Side-chain replacements in a minibinder against an RNase H domain protein

The target is an RNase H type-1 domain-containing protein from Chloroflexota, possibly just one domain of it. Its binding site consists mostly of strands bearing leucines and arginines, bordered by loops and a helical stretch.

Target sequence: MMTLLLLQVDGTPGTMPRGIAGLGIVVRSATGAVLAWSCERAPAMSNNEAEYQAVIAGLMFVIRHYPGSRVRCLTDSRIVVDQLAGRHAVRAAVLQPLHMRAQELVRQHGRVTFLAIPRELNRLADALAWEALDGRDWLACAVNRHHAM

Starting minibinder, 91 residues: MKNIMIAIDVEDAKDPEKFSGVVFFDLIAEDGVSEEEVRKKVTDLFEKNGYKIKEMTVSDLDEGDDDSPYSRVFYNSSDEELKAFLDSLLA

Folding the sequences together gives this model.
């Protein structure tokens, strides 16, 4: 049987540096225990771009570290969830390639679903996204990612 | 029947330093059960056992059953079974 994982993600566009988003990734067991976490940076000019980049990074993380798992991806972006679930069209040209990449990763991993949660329940992923942008210690962030493996 | 994910920001009511965190679990509810009824049942369970809920979301799951060990927490459960579930969830 495939193990269910909760994959929480958050993407936060930075103004300093401009055009770069911080990405927070948290992998939890089905009962919510934190199994792993990571933070990264990616290009993004808008909140929606940053949220898509966080989904992409989270999916790449579970493909690499938890192959064969069933993933319930949790984000506080209702728009991104609705677009990835096929309930809403992706009209913005800048989002279309991000949506396509996320869908390809879904197909590659298999067994991925998406669910929106309130921002108040996504605080750890949000904190990791801001940690990536603060630059306080990028090496320490990377080390913690390895520890969670 | 419908599958529901519960996500809760919860703390020990007397000593948040003893326990504070976000907890996730699934449950199965009859189709006629309202979100308000689910919220009340979950809230009653946690508060009766000494926890304060700071934030809760109730989310319908569009997919079929998941193999969550906690997906049946309120369906046909006694008070003793619910307390055992709670203790296991927060362990």
């Amino acid at each position: 049987m495939m193990t269910l994982l909760l994959l929480q993600v958050d993407g936060t566009p930075g103004t300093m540096p401009r055009g770069i988003a911080g990405l927070g990734i948290v992998v939890r067991s089905a009962t919510g225990a934190v199994l792993a976490w990571s933070c990264e940076r990616a290009p993004a000019m808008s909140n929606n771009e940053a949220e898509y980049q966080a989904v992409i990074a989270g999916l790449m993380f579970v493909i690499r570290h938890y192959p064969g798992s069933r993933v319930r991806c949790l984000t506080d972006s209702r728009i991104v969830v609705d677009q990835l679930a096929g309930r809403h069209a992706v009209r913005a040209a800048v989002l279309q390639p991000l949506h396509m990449r996320a869908q390809e990763l879904v197909r590659q991993h298999g067994r991925v679903t998406f669910l929106a949660i309130p921002r108040e329940l996504n605080r750890l992923a949000d904190a990791l996204a801001w940690e990536a942008l603060d630059g306080r210690d990028w090496l320490a962030c990377a080390v913690n990612r390895h520890h969670a493996m | 029947m419908k599958n529901i994910m519960i996500a809760i920001d919860v703390e020990d009511a007397k000593d948040p330093e003893k326990f504070s965190g976000v907890v996730f679990f699934d449950l199965i509810a009859e189709d006629g059960v309202s979100e308000e009824e689910v919220r009340k049942k979950v809230t009653d369970l946690f508060e009766k056992n000494g926890y304060k809920i700071k934030e809760m979301t109730v989310s319908d799951l569009d997919e079929g059953d998941d193999d969550s060990p906690y997906s049946r927490v309120f369906y046909n459960s006694s008070d003793e079974e619910l307390k055992a579930f709670l203790d296991s969830l927060l362990a």

All the structures and binding effects described here are computed predictions, and none comes from a laboratory measurement. Each trial alters the incumbent, the best design so far, and its replacements are carried forward only if the variant outranks it.

1. What do D26V, D60L and L89E do to the starting binder? Its D26 forms a salt bridge with target R72, while D60 and L89 only graze target L115 and T31, respectively. Predicted affinity is far lower. The variant cannot be placed reliably on the target; losing the charge that pairs with R72 is a plausible cause, though the effects are not separated.

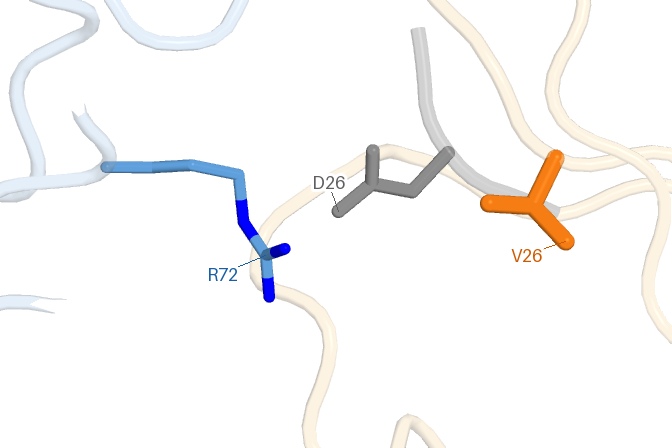
Binder replacement D26V near target R72, with the old side chain gray, the new one orange and the target residue blue. The close-ups each come from a single predicted structure, whose polar contacts are dashed; the text goes by what most predictions agree on, which may be fewer bonds.

2. How does the binder fare with D9S, F24M and Y70L? D9 brushes target L121 and R123, F24 on the second strand lies against target L6, Q8, R28, G32 and L74, and Y70 rests on target T31. The set is expected to hurt. No dependable binding geometry emerges, so contacts cannot show which replacement is responsible.

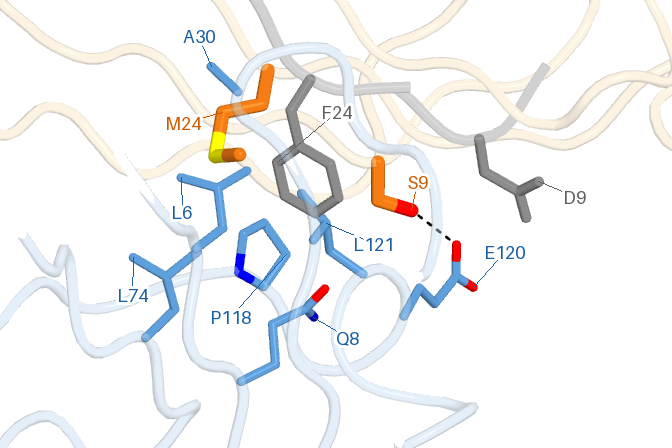
Binder replacements F24M and D9S, with target residues including L6, Q8, L74 and L121.

3. What about Y70E alone, at the loop tyrosine resting on target T31? The predicted effect is large and positive, and this variant becomes the incumbent. E70 hardly reaches T31, but binder F24 gains a backbone-to-backbone hydrogen bond with that residue, and binder S71 settles against target A30. Trading a bulky ring for a solvent-loving glutamate may let the binder sit better against this target loop.

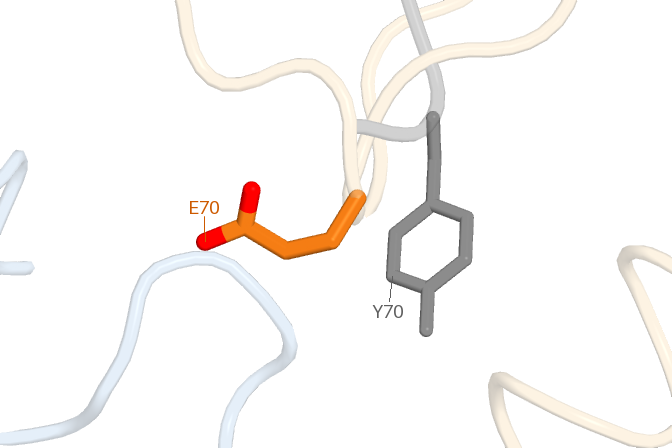
Binder replacement Y70E, with the two designs overlaid.

4. What follows from F24D, D26S and S71R? Binder F24 covers target L6, R28, T31, G32 and L74, D26 pairs with target R72, and S71 meets target A30. This is a much poorer predicted binder, and its placement is uncertain. Putting a carboxylate beside leucines, removing a salt bridge and adding positive charge near an arginine-rich surface could all contribute.

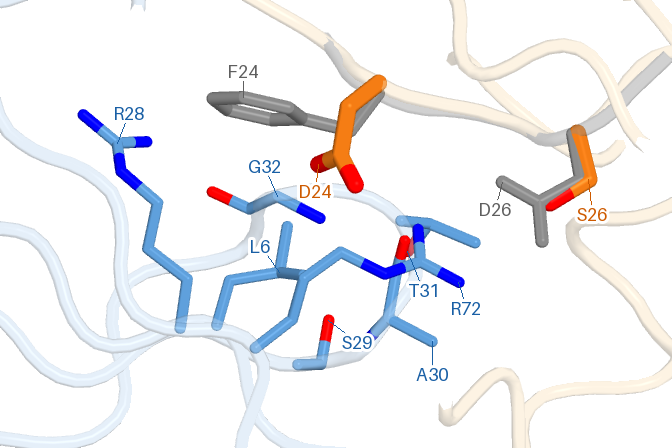
Binder replacements F24D and D26S in an overlay, with target residues including L6, R28, T31 and R72.

5. How do M5F and D67A compare with the incumbent? M5, on the binder's first strand, contacts target L74 and L115, and loop residue D67 skims target R70. Predicted affinity is higher, so both replacements join Y70E. F5 adds target L6 to the methionine's contacts, A67 lightly touches target L4, R70 and R72, and binder D65 gains a salt bridge and a backbone hydrogen bond to R72. Fuller coverage of the leucines, a better-seated loop or both may account for the gain.

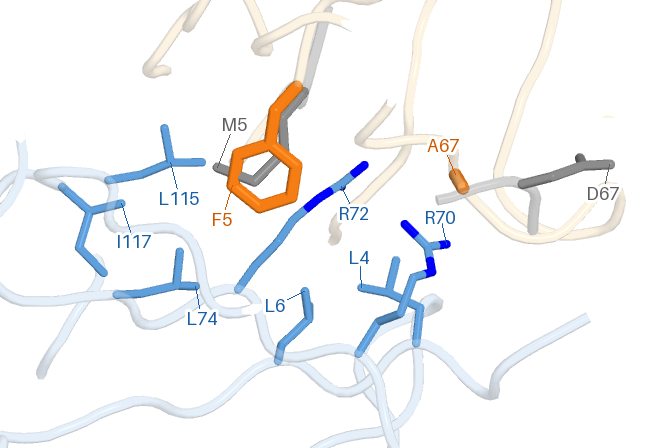
Binder replacements M5F and D67A, with target residues including L6, R70, R72, L74 and L115.

6. What happens with F5L and E55K? Binder F5 sits on target L6, L74 and L115; E55, on the third strand, touches target P118, L121 and the similarly charged E120. The pair is expected to hurt greatly. L5 keeps only L115, and K55 loses L121. Reduced hydrophobic packing may outweigh any relief of charge repulsion.

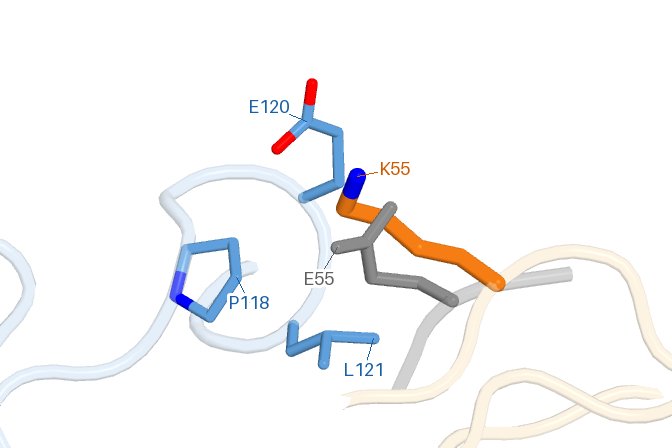
Binder replacement E55K beside target P118, E120 and L121.

7. Where do A7S, D9N and L89V lead? In the incumbent, A7 grazes target L121, D9 forms a salt bridge with target R123, and L89 in the second helix contacts target T31. The predicted effect is negative. V89 retains T31 and S7 makes only faint contacts, while N9 loses the salt bridge, which is one likely cost.

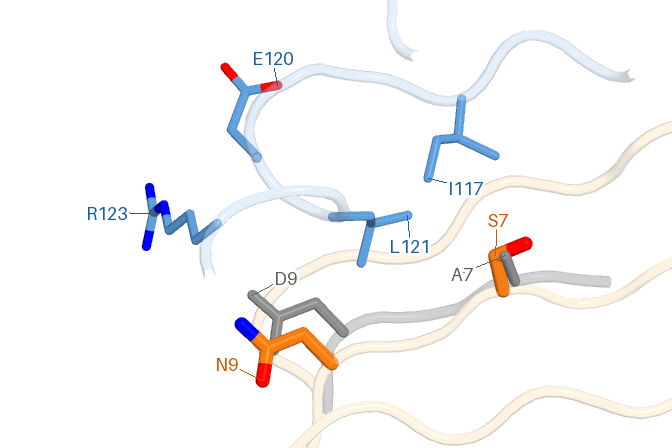
Binder replacements D9N and A7S, with target I117, E120, L121 and R123.

8. What is the effect of F24Q by itself? The binder's ring lies against target L6, R28, G32 and L74. Predicted affinity falls sharply. Q24 hydrogen-bonds to target Q8 but keeps only L6 among the former contacts, and binder F5 loses target L6. A new hydrogen bond apparently cannot make up for a broad aromatic face.

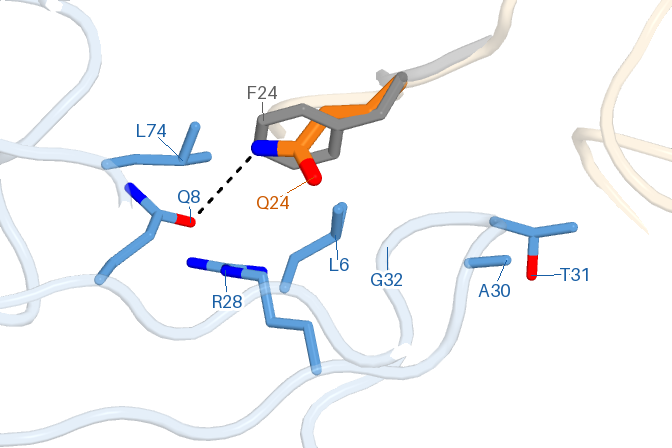
Binder replacement F24Q, with target residues including L6, Q8, R28 and L74.

9. How does the binder's loop respond to A67Y and S68V? Both original residues brush target L4 and R70, with A67 also near target R72 and S68 near target A30. The result is a far poorer predicted binder. V68 leans on L4, but Y67 finds no stable partner, and binder D65 and D66 lose their backbone hydrogen bonds to R72 and R70. The added bulk probably displaces the loop.

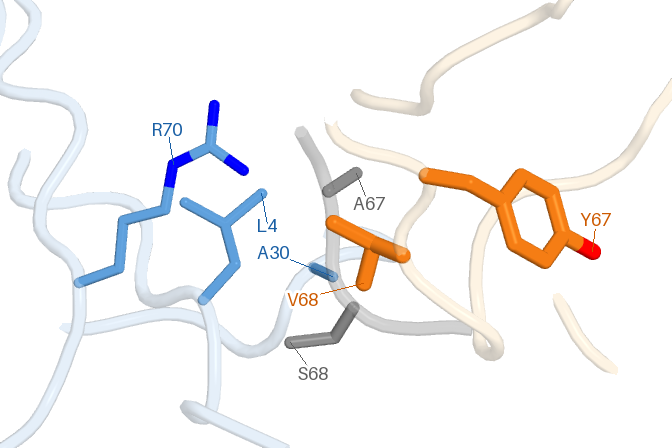
Binder replacements A67Y and S68V in an overlay, with target L4, A30 and R70.

10. What comes of F5K, T57D and D65F? Binder F5 covers the target's strand leucines, T57 contacts target P118 and L121, and D65 forms salt bridges with target R70 and R72 and a hydrogen bond to T113. The predicted effect is strongly negative. The binder shifts, K5 and F65 make only glancing contacts, and D57 loses L121. Charges at hydrophobic contacts and the missing loop acid are all plausible causes.

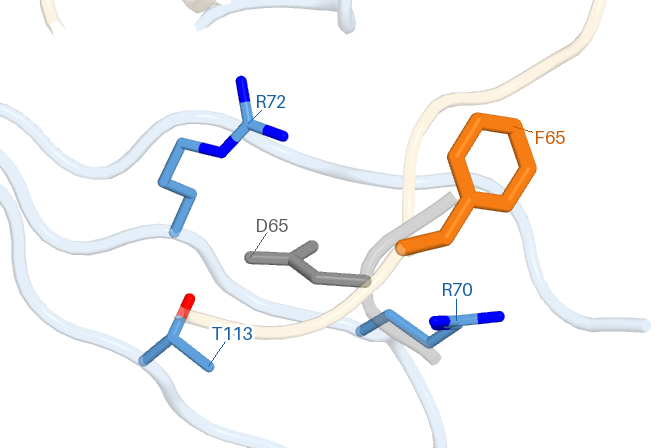
Binder replacement D65F beside target R70, R72 and T113.

11. What if F24M is paired with E70M? Binder F24 spans target L6, R28, G32 and L74, whereas E70 scarcely meets target T31. Predicted affinity is lower. M24 keeps most of the ring's contacts and forms a backbone hydrogen bond with G32, and M70 rests on T31, but binder E55, L61 and D65 each give up an interaction. Those distant losses may explain more than the local contacts do.

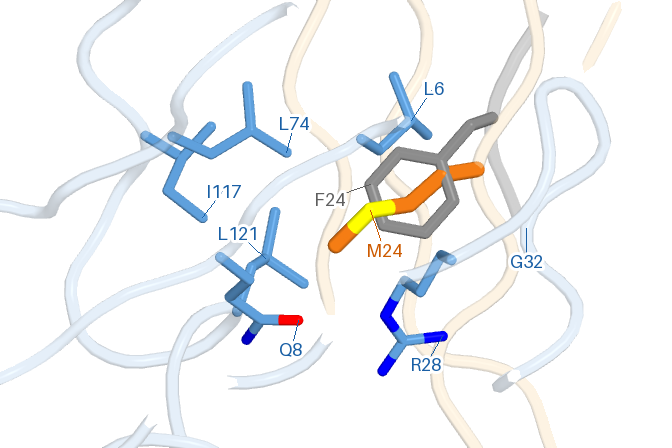
Binder replacement F24M, with target residues including L6, R28, G32 and L74.

12. How does D26Y fare, at the second-strand aspartate that pairs with target R72? It is expected to hurt severely, and no trustworthy arrangement of the complex results. This lone replacement suggests that the salt bridge matters, in keeping with the valine and serine variants, although tyrosine's size may add to the penalty.

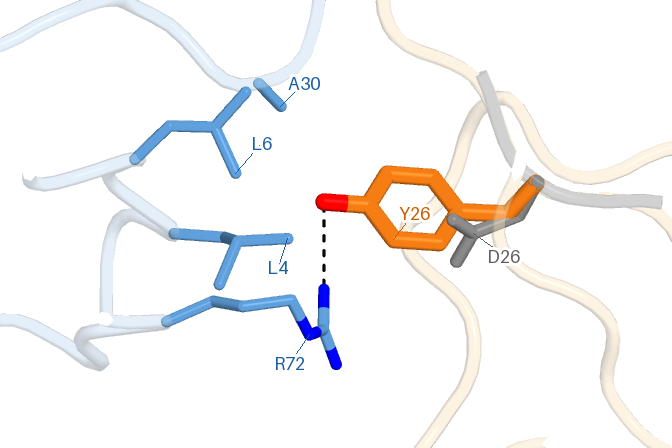
Binder replacement D26Y, with target L4, L6, A30 and R72.

13. What does A7L do, where the binder's first-strand alanine just reaches target L121? It gives a poorer predicted binder. L7 packs against target I117 and L121, but binder V22 loses L121, and binder F24 moves from target R28 and L74 toward S29 and A30. The leucine seems to gain its contacts by crowding its neighbours.

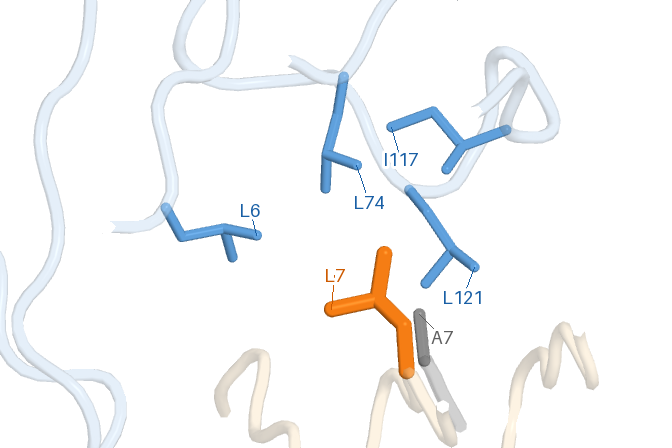
Binder replacement A7L, with target L6, L74, I117 and L121.

14. What results from combining F24M, E55K and D65N? Binder F24 covers the patch around target L6, E55 touches target P118, E120 and L121, and D65 engages target R70, R72 and T113. The predicted effect is negative. M24 exchanges target G32 for Q8, K55 keeps P118 and L121, and N65 merely grazes R70. The lost salt bridges are a likely contributor.

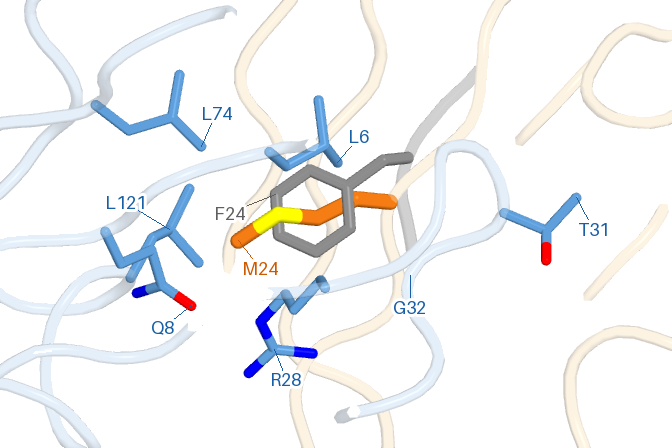
Binder replacement F24M, with target residues including L6, Q8, R28 and L74.

15. What about A67W, at the binder alanine lying loosely by target L4, R70 and R72? Predicted affinity is lower. Tryptophan touches the same residues just as lightly, while binder D65 loses its salt bridge to R70 and backbone hydrogen bond to R72, and binder S59 leaves target L115. As in the tyrosine variant, bulk here appears to disturb the loop.

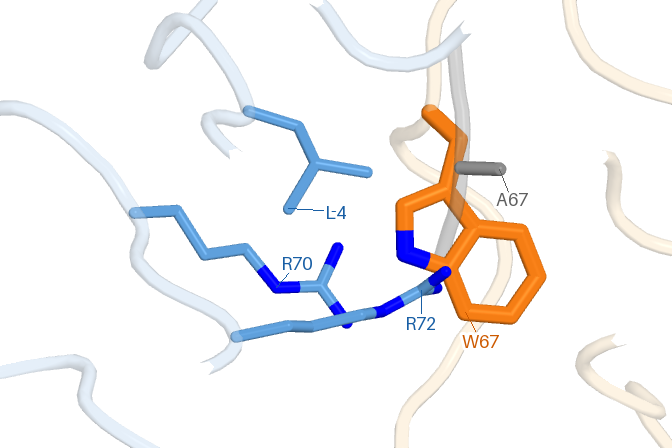
Binder replacement A67W beside target L4, R70 and R72.

16. How do V22I, F24Y and D65E fare together? Binder V22 contacts target L121, F24 lies on target L6, R28, G32 and L74, and D65 engages target R70, R72 and T113. They are expected to help, and all are kept. I22 also reaches target R123. Y24 trades L74 for target T31 and hydrogen-bonds to target Q8 and R28, while E65 holds R72 and T113 but lets go of R70. Extending each side chain while preserving its character may be the advantage, though no single replacement can be credited.

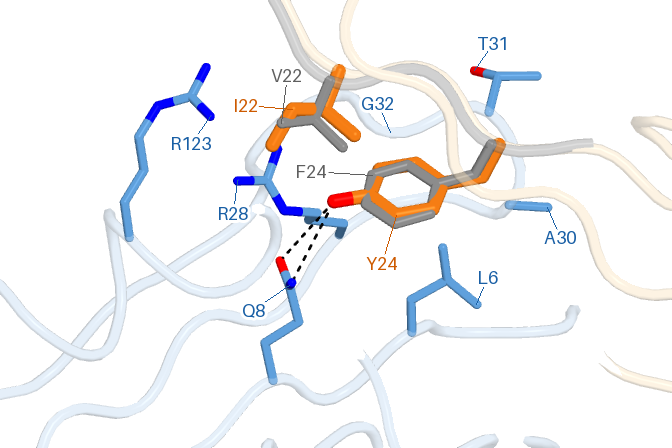
Binder replacements F24Y and V22I, with target residues including L6, Q8, R28 and R123.

The best design overall comes from trial 16 and carries M5F, V22I, F24Y, D65E, D67A and Y70E. It is a far better predicted binder than the start, and its interface is modelled with confidence.

Final sequence: MKNIFIAIDVEDAKDPEKFSGIVYFDLIAEDGVSEEEVRKKVTDLFEKNGYKIKEMTVSDLDEGEDASPESRVFYNSSDEELKAFLDSLLA

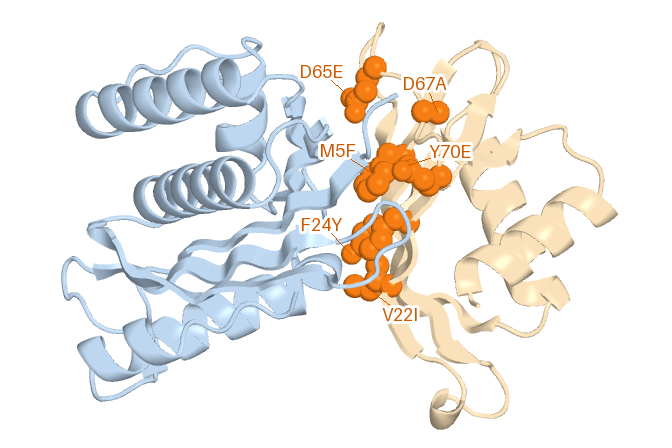
The whole final complex, with the target pale blue, the binder pale orange and side chains that differ from the start as orange spheres.

What, then, does this target want from a binder? The predictions favor aromatic side chains over its strands: phenylalanine at binder position 5 against target L74 and L115, and phenylalanine or tyrosine at 24 against target L6 and R28. Beside them, binder I22 and T57 cover target L121.

They also favor acids facing the target's arginines, with binder D26 and an aspartate or glutamate at 65 meeting R72, and binder D9 meeting R123. Single replacements support the roles of positions 24 and 26, whereas the evidence for 5, 9, 22, 57 and 65 comes from combined changes. At the edge of the site, glutamate at binder position 70 is strongly preferred to tyrosine despite making less contact.

The changes to avoid, by these predictions, are removing those acids, exchanging the rings for smaller or charged side chains, and putting bulk in place of the binder's alanines at 7 and 67. An added contact is of little expected value when it pulls neighbouring residues away from their partners.